The target is trafficking protein particle complex subunit 6B from Prymnesiophyceae, or possibly one domain of it.

Target sequence: MSKVAESCFSFLHMEVVNTLLSPTPTAEELQHAGRRLEVIGYQVGERLAERYTKDRPRFADTLEIIKFICKDFWYEIYGKQIDKLQTNNRGVYMLQDNRHRLLVRCSPAAERQSTAKQMGATYGKFPCGLIRGALCGLGVSSSVGVEMTDVSACQFTVRIQMPQPPQPPTPQQDTSRE

Starting minibinder sequence: PPPGTPAYRARRAREKAEEYAEIVRLSRGPRPRISLAEARRRAYELSEGETDPVVQFLAQVAFILIVANQ

Predicted structure:
């Protein structure tokens, strides 16, 4: 591992590991660890998507990129494909993983239901980052969220943030002052 | 110390940290190149044992991060 990757590895692990293995993490600490997990996932997702597509022609559209993520990308990382892909055809995609290995041991029993929600908000940030990073590495800006839909099932909501097409200059009210 | 006490929780946290550190140390070794398929196999082996679920999650992240940086 390069010196830069080693420094990132150590830094991220200290921030995330210390929080998640703490006997009494605060809600704020868990939210911060989740944000760091998303950043780790983003970096990994960008690298892996570029690696898996370097010798391939450009994808025809965003839907083909999403299908690559659901199939080849997910299979390489998790050993399975996304189980269901749904879209509103307006830049929102829902990816259902009915047996997600990473989160399968988060039980939603009565007391554990608030814990499962917290785990989804924290641990689920890593696969969210993977998807966002893969999209970014393939030229697509997005936001990605996750919800636990059952004991071992999760759903990722991917919102494509389409760049606005270039437009001729028009008179507009400018709120920027400096 | 009895279960449910602060001392018990602190001991468990140290045990989890030691388990995680051991897994990472073994994974990083003298720089073997492994595939994501091998990383998945190592993660499965952890899930079949009595490895704490949080340690298992962190180890899986570490395996994937190591492979992504090869």
């Amino acid at each position: 591992m390069s010196k830069v990757a080693e420094s990132c590895f150590s830094f991220l692990h200290m921030e995330v590991v210390n929080t998640l293995l703490s006997p009494t993490p605060t809600a704020e600490e868990l939210q911060h660890a989740g944000r760091r997990l998303e950043v780790i996932g983003y970096q990994v997702g960008e690298r892996l998507a570029e690696r898996y597509t370097k010798d391939r022609p450009r994808f025809a559209d965003t839907l083909e990129i999403i299908k690559f993520i659901c199939k080849d990308f997910w299979y390489e990382i998790y050993g399975k494909q996304i189980d269901k892909l749904q879209t509103n055809n307006r830049g929102v995609y829902m990816l259902q993983d009915n047996r997600h290995r990473l989160l399968v041991r988060c039980s939603p029993a009565a007391e554990r239901q608030s814990t499962a929600k917290q785990m989804g908000a924290t641990y689920g940030k890593f696969p969210c980052g993977l998807i966002r990073g893969a999209l970014c590495g393939l030229g697509v800006s997005s936001s990605v969220g996750v919800e636990m839909t059952d004991v071992s099932a999760c759903q990722f909501t991917v919102r494509i943030q389409m760049p606005q097409p270039p437009q001729p200059p028009t008179p507009q009210q400018d709120t920027s002052r400096e | 110390p009895p279960p449910g006490t602060p001392a018990y929780r602190a001991r468990r946290a140290r045990e989890k940290a030691e388990e995680y550190a051991e897994i990472v140390r073994l994974s990083r070794g003298p720089r073997p190149r492994i595939s994501l398929a091998e990383a998945r196999r190592r993660a499965y082996e952890l899930s079949e044992g009595e490895t704490d679920p949080v340690v298992q999650f962190l180890a899986q992240v570490a395996f994937i991060l190591i492979v992504a940086n090869q």

All structures and effects on binding described here are computed predictions, and none has been tested by experiment.

If L58T goes ahead, the starting design is predicted to remain the better binder by far. L58, on the binder's third helix, rests against target V17, L20 and L21. The shorter, more polar threonine touches target H13 and V17 but no longer reaches the leucines. The binder's first helix also loses its packing on target L21 and P23 and its hydrogen bond to H13. Poorer coverage of a nonpolar patch is the likely cost, and the starting design remains the current lead.

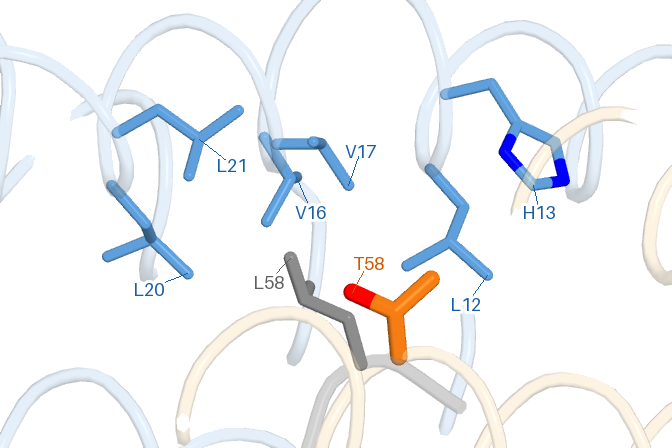
L58T with target H13, V17, L20 and L21, showing the old side chain in gray, the new one in orange and target residues in blue. Only one of the repeated predictions is pictured each time, with dashes for its possible hydrogen bonds; the text follows the consensus of the predictions, so the two can differ.

The computed binding call for F57V+L65F+A68I is a large loss. All three positions lie on helix 3. In the current lead, F57 sits among target L20, L37, L102 and Y123, L65 meets target F9 and I40, and A68 fits against target V44 and L48. The variant cannot be placed reliably on the target. Removing an aromatic anchor while adding bulk elsewhere could spoil the fit, but no single mutation can be blamed.

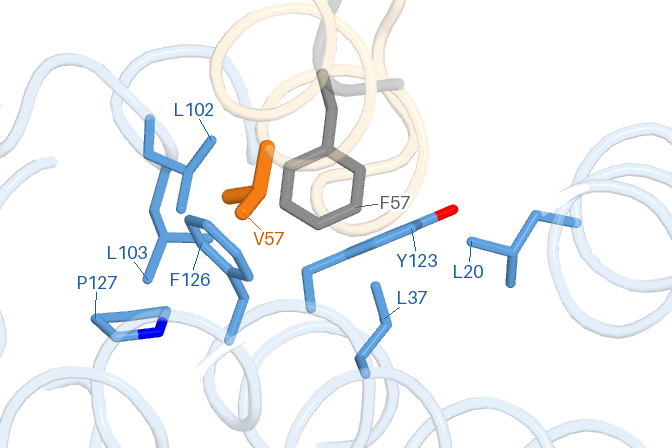
F57V, with the variant laid onto the earlier design's pose, near target L20, L37, L102 and Y123.

The next design tries V61E; binding drops sharply, per the model. V61 lies in the middle of helix 3, against the ring of target F126. With glutamate there, no dependable bound arrangement emerges, plausibly because a charge is costly to bury against such a nonpolar surface.

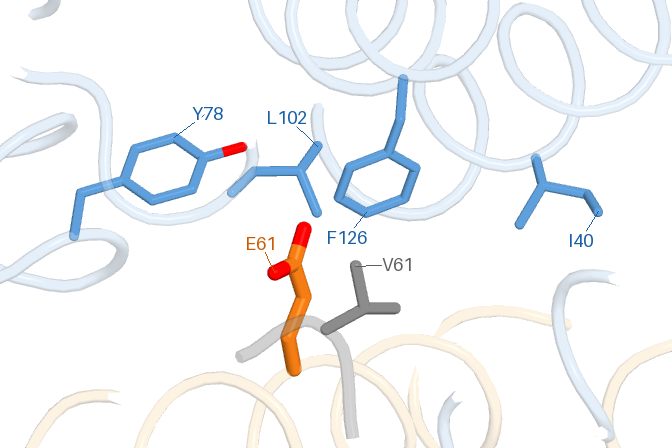
V61E with target I40, Y78, L102 and F126.

Versus the current lead, the E19Q+L26E+L65Q variant is predicted to be the stronger binder. Positions 19 and 26, on helix 1, make no lasting target contact before or after. On helix 3, Q65 keeps the leucine's contact with target F9 but leaves I40. The binder shifts, so that its A13 moves from target P23 to L21 and its R14 meets target M14, while K16 leaves target L21 and Y20 loses its hydrogen bond to target H13. The gain may come from this reseating and cannot be assigned to one mutation. All three are carried forward in the new lead.

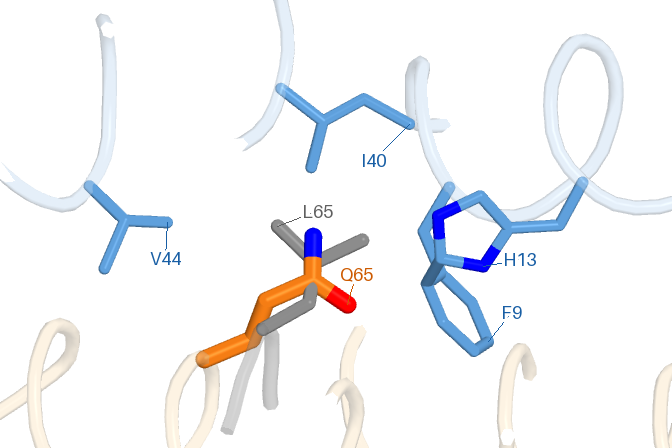
L65Q with target F9, H13, I40 and V44.

What V61I does to predicted binding, relative to the current lead, is essentially nothing. Isoleucine keeps the valine's contact with target F126 and also reaches F11 and L12, while binder A17 picks up target M14. The site seems to have room for a slightly larger nonpolar side chain of similar shape without rewarding it. The lead keeps valine.

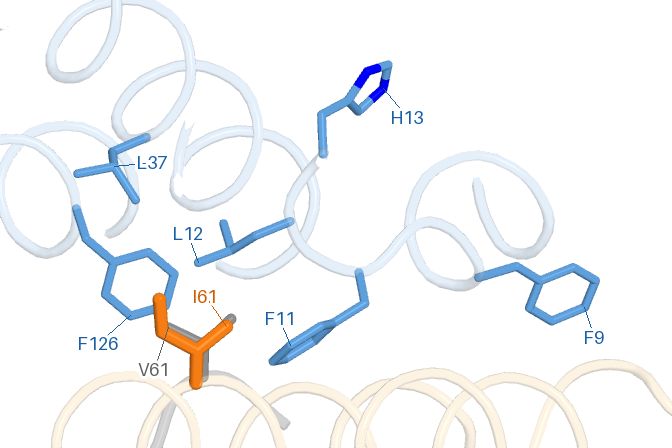
V61I with target F11, L12 and F126.

With R14A+L58K+I64M, the modeled association with the target seems to deteriorate greatly. On helix 1, alanine gives up the arginine's packing on target M14 and its hydrogen bond to N18. L58 only grazes target V17 in this lead, and lysine finds no stable partner. The binder sits differently, and position 64 on helix 3 trades target I77 and Y78 for L37 while keeping F126. The lost hydrogen bond and a charge near a nonpolar patch could both contribute, but their effects are not separated.

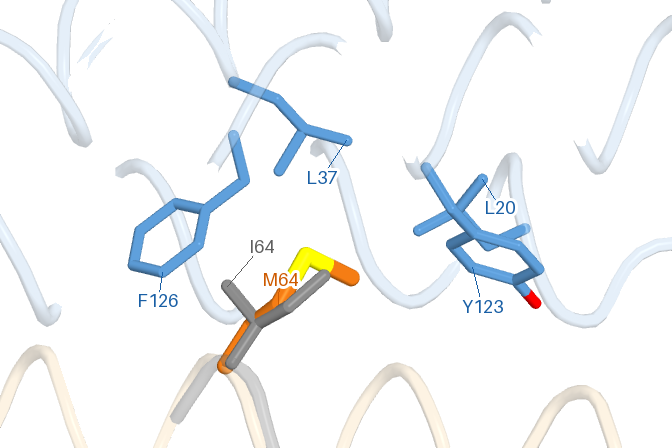
I64M, with the old binder laid onto the new pose, near target L20, L37, Y123 and F126.

If R25L goes ahead, the current lead is expected to be much the better binder. R25, on helix 1, has no regular partner on the target. Leucine packs against target E6 and F9, and binder Q65 gains a hydrogen bond to target H13. These added contacts do not explain the loss, and they show that touching more of the target need not help.

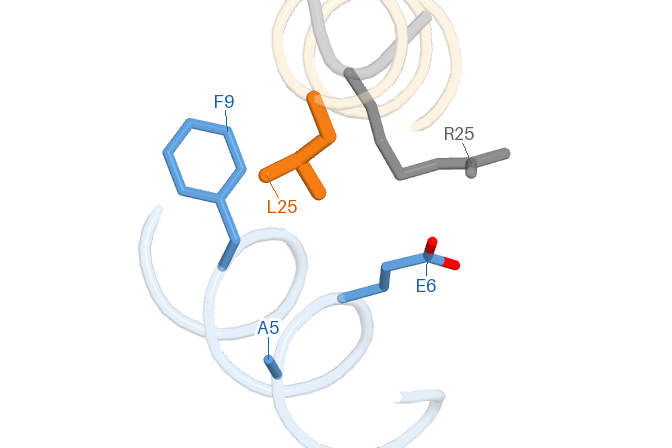
R25L with target A5, E6 and F9.

The computed binding call for R28G is a gain. R28, in the loop after helix 1, holds its positive charge close to target R47. Glycine makes no lasting contact itself, but binder A68 and N69 now both pack against target F9. Relief of charge repulsion probably lets the end of helix 3 settle, although a more flexible loop could also matter. R28G joins the current lead.

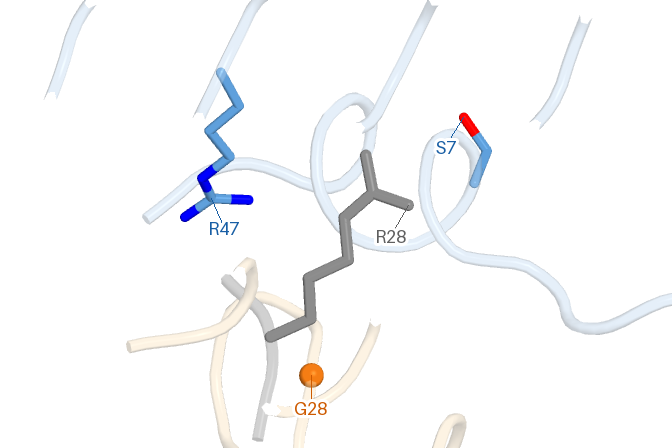
R28G with target S7 and R47.

The next design tries V61L; binding falls steeply, per the model. Valine now touches target F11 and F126, and leucine retains only F126. Farther along helix 3, Q65 loses its hydrogen bond to the backbone of target S10, and A68 and N69 come away from target F9. Since isoleucine is tolerated in the previous lead, shape is a likelier cause than size: valine and isoleucine branch next to the backbone, whereas leucine carries its bulk farther out.

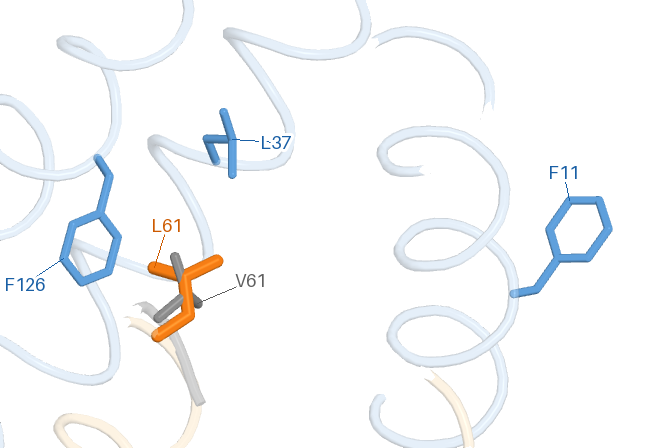
V61L with target F11, L37 and F126.

Versus the current lead, the G29R variant is predicted to be a far weaker binder. Neither residue at this loop position engages the target consistently, yet the binder shifts. Its A13 leaves target L21, and its R14 loses target M14 and N18. New packing of binder Y20 on target V17, and of binder L36 on target E76 and I77, evidently does not compensate. The effect looks indirect, perhaps because the loop needs a backbone shape that glycine adopts easily.

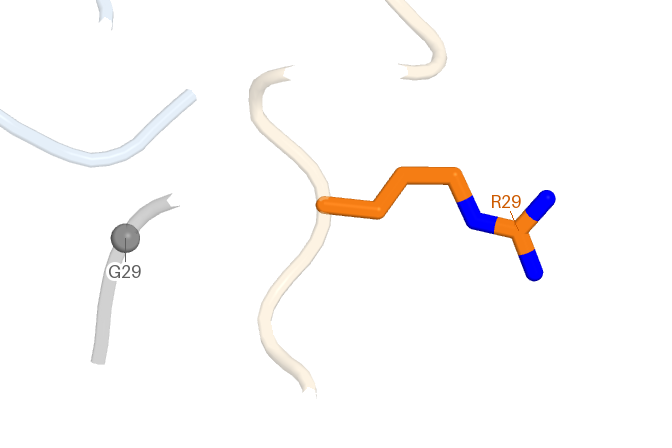
G29R, with the old binder laid onto the new pose and no target residue close enough to draw.

What G49P+V61L+Q65L does to predicted binding is reduce it greatly from that of the current lead. Position 49, in the loop before helix 3, has no steady contact either way, and L61 here keeps target F11 and F126. Q65 packs against target F11 and hydrogen bonds to the S10 backbone, whereas leucine cannot form that bond and only brushes target F11 and V44. That may matter, but V61L alone already gives a large loss, so the cost of the other mutations is unknown.

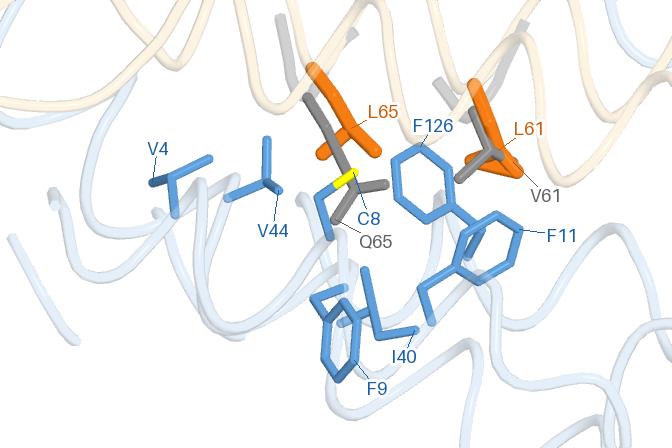
Q65L and V61L with target F9, F11, V44 and F126.

With Y20I+P30L+V67E, the modeled association seems to deteriorate relative to the current lead. Y20 on helix 1 lies against target F11, and P30 in the following loop against target K3; neither replacement holds a contact. On helix 3, E67 preserves the hydrogen bond to target R51, which comes from the binder's backbone. Helix 1 also loses contacts through A13 and A17, and its R14 moves from target M14 to L21. Poorer packing along that helix is a plausible cause, with no mutation isolated.

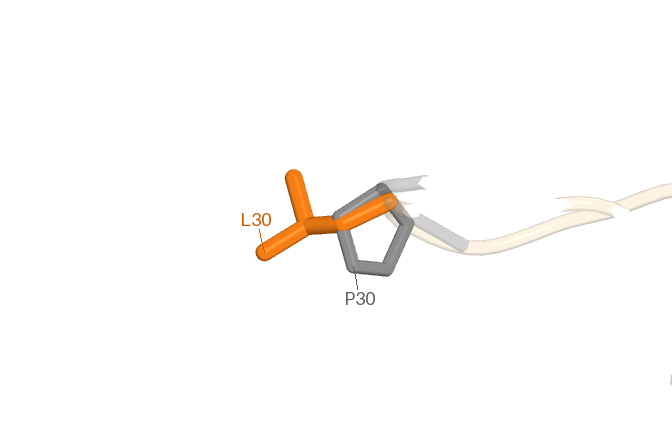
P30L, with the old binder laid onto the new pose and no target residue near enough to show.

If N69D goes ahead, the current lead is predicted to stay well ahead as a binder. N69, at the end of helix 3, packs against target F9, while aspartate instead forms a salt bridge with target R47. The binder shifts and its R40 pairs with target E76, but A13 leaves target L21, A17 leaves target V17, and R14 loses its hydrogen bond to target N18. The new charge pairs appear to be worth less than the seating they replace.

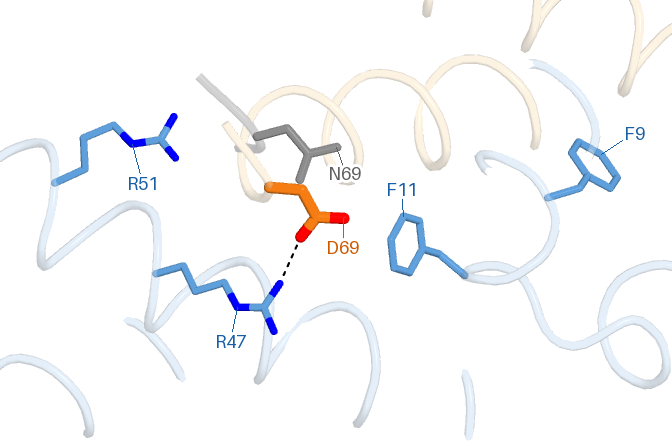
N69D with target F9, F11, R47 and R51.

The computed binding call for E18I+Y20K+Q60M is a large loss against the current lead. On helix 1, E18 packs against target M14 and Y20 against target F11, and both contacts disappear. On helix 3, methionine meets target L102 just as glutamine does. As the binder shifts, its R14, A17 and A21 leave target M14, V17 and F11, respectively. The contacts point toward helix 1 as the trouble, though they do not clear Q60M.

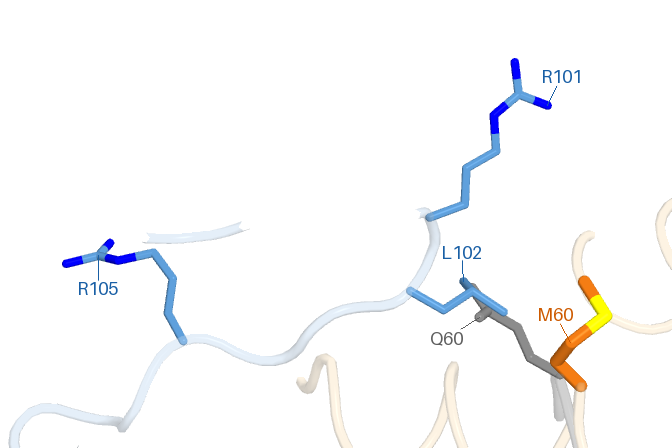
Q60M with target R101, L102 and R105.

The next design tries A68D; binding drops heavily, per the model. A68 tucks its methyl group against target F9, V44 and L48 while its backbone hydrogen bonds to target R47 and R51. The variant has no trustworthy placement on the target. Despite the nearby arginines, the side chain faces a nonpolar recess, where aspartate is probably too polar and may be too large.

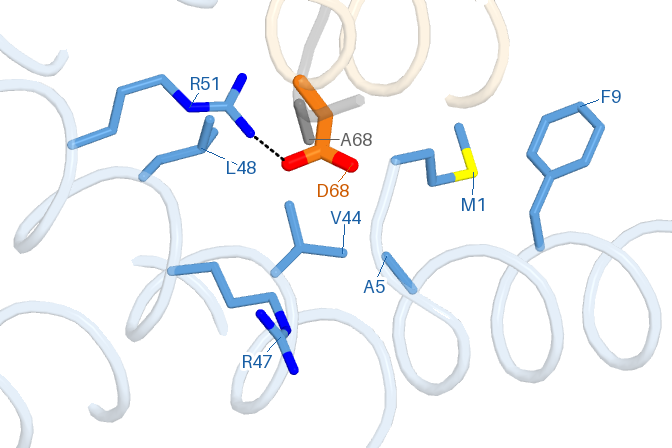
A68D with target F9, V44, R47, L48 and R51.

Versus the current lead, the A10V+Y20R+L58F variant is expected to be a much weaker binder. On helix 1, position 10 loses a faint contact with target L21, and position 20 loses target F11. L58 packs against target F11, L12 and V17, whereas phenylalanine, in a different binding arrangement, lies among target F9, L12, H13, V16, I40, V44 and F126. The ring may not fit the original site, but the loss of the tyrosine could equally be responsible.

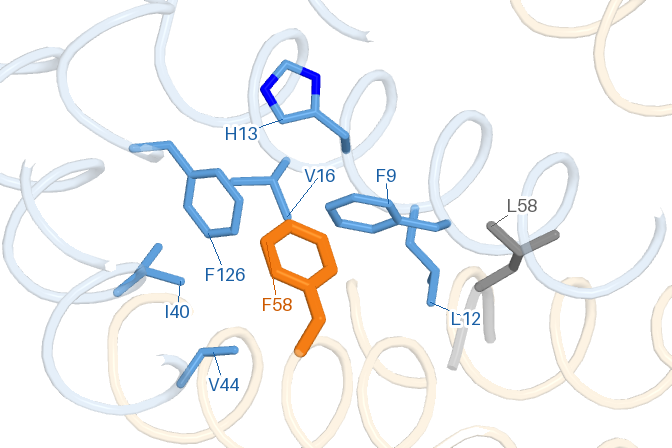
L58F, with the old binder laid onto the new pose, near target F9, L12, H13, I40 and F126.

The best design overall carries E19Q+L26E+R28G+L65Q. It is predicted to bind far better than the starting design, and its interface is modeled with confidence.

Final sequence: PPPGTPAYRARRAREKAEQYAEIVRESGGPRPRISLAEARRRAYELSEGETDPVVQFLAQVAFIQIVANQ

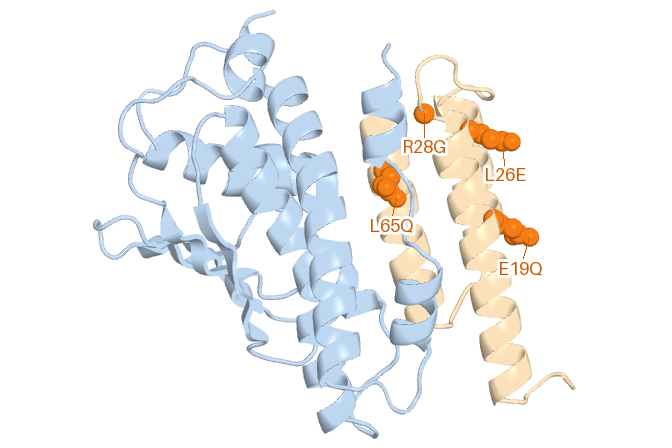
The final complex, with the target in pale blue, the binder in pale orange and side chains that differ from the start as orange spheres.

The predictions favor a binder whose third helix presents a closely fitted, mostly nonpolar face. Its F57 sits among target L20, L37, L102 and Y123, its L58 covers target F11, L12 and V17, and its I64 meets target I77 and F126. Single mutations give the clearest guidance: leucine over threonine at 58, valine or isoleucine over leucine or glutamate at 61, and alanine at 68 and asparagine at 69 over aspartate. Hydrogen bonds complete this face, from binder Q65 to the backbone of target S10, and from the backbone near the helix's end to target R47 and R51.

Helix 1 adds support, with R14 on target M14 and N18 and the aromatic Y20 on target F11, although the evidence for both comes from combined mutations. The predictions also favor arginine over leucine at binder position 25, and glycine over arginine at 28 and 29. They disfavor positive charge in the loop beside target R47, charged side chains aimed at the nonpolar patches, and extra contacts that come at the cost of unseating helix 1.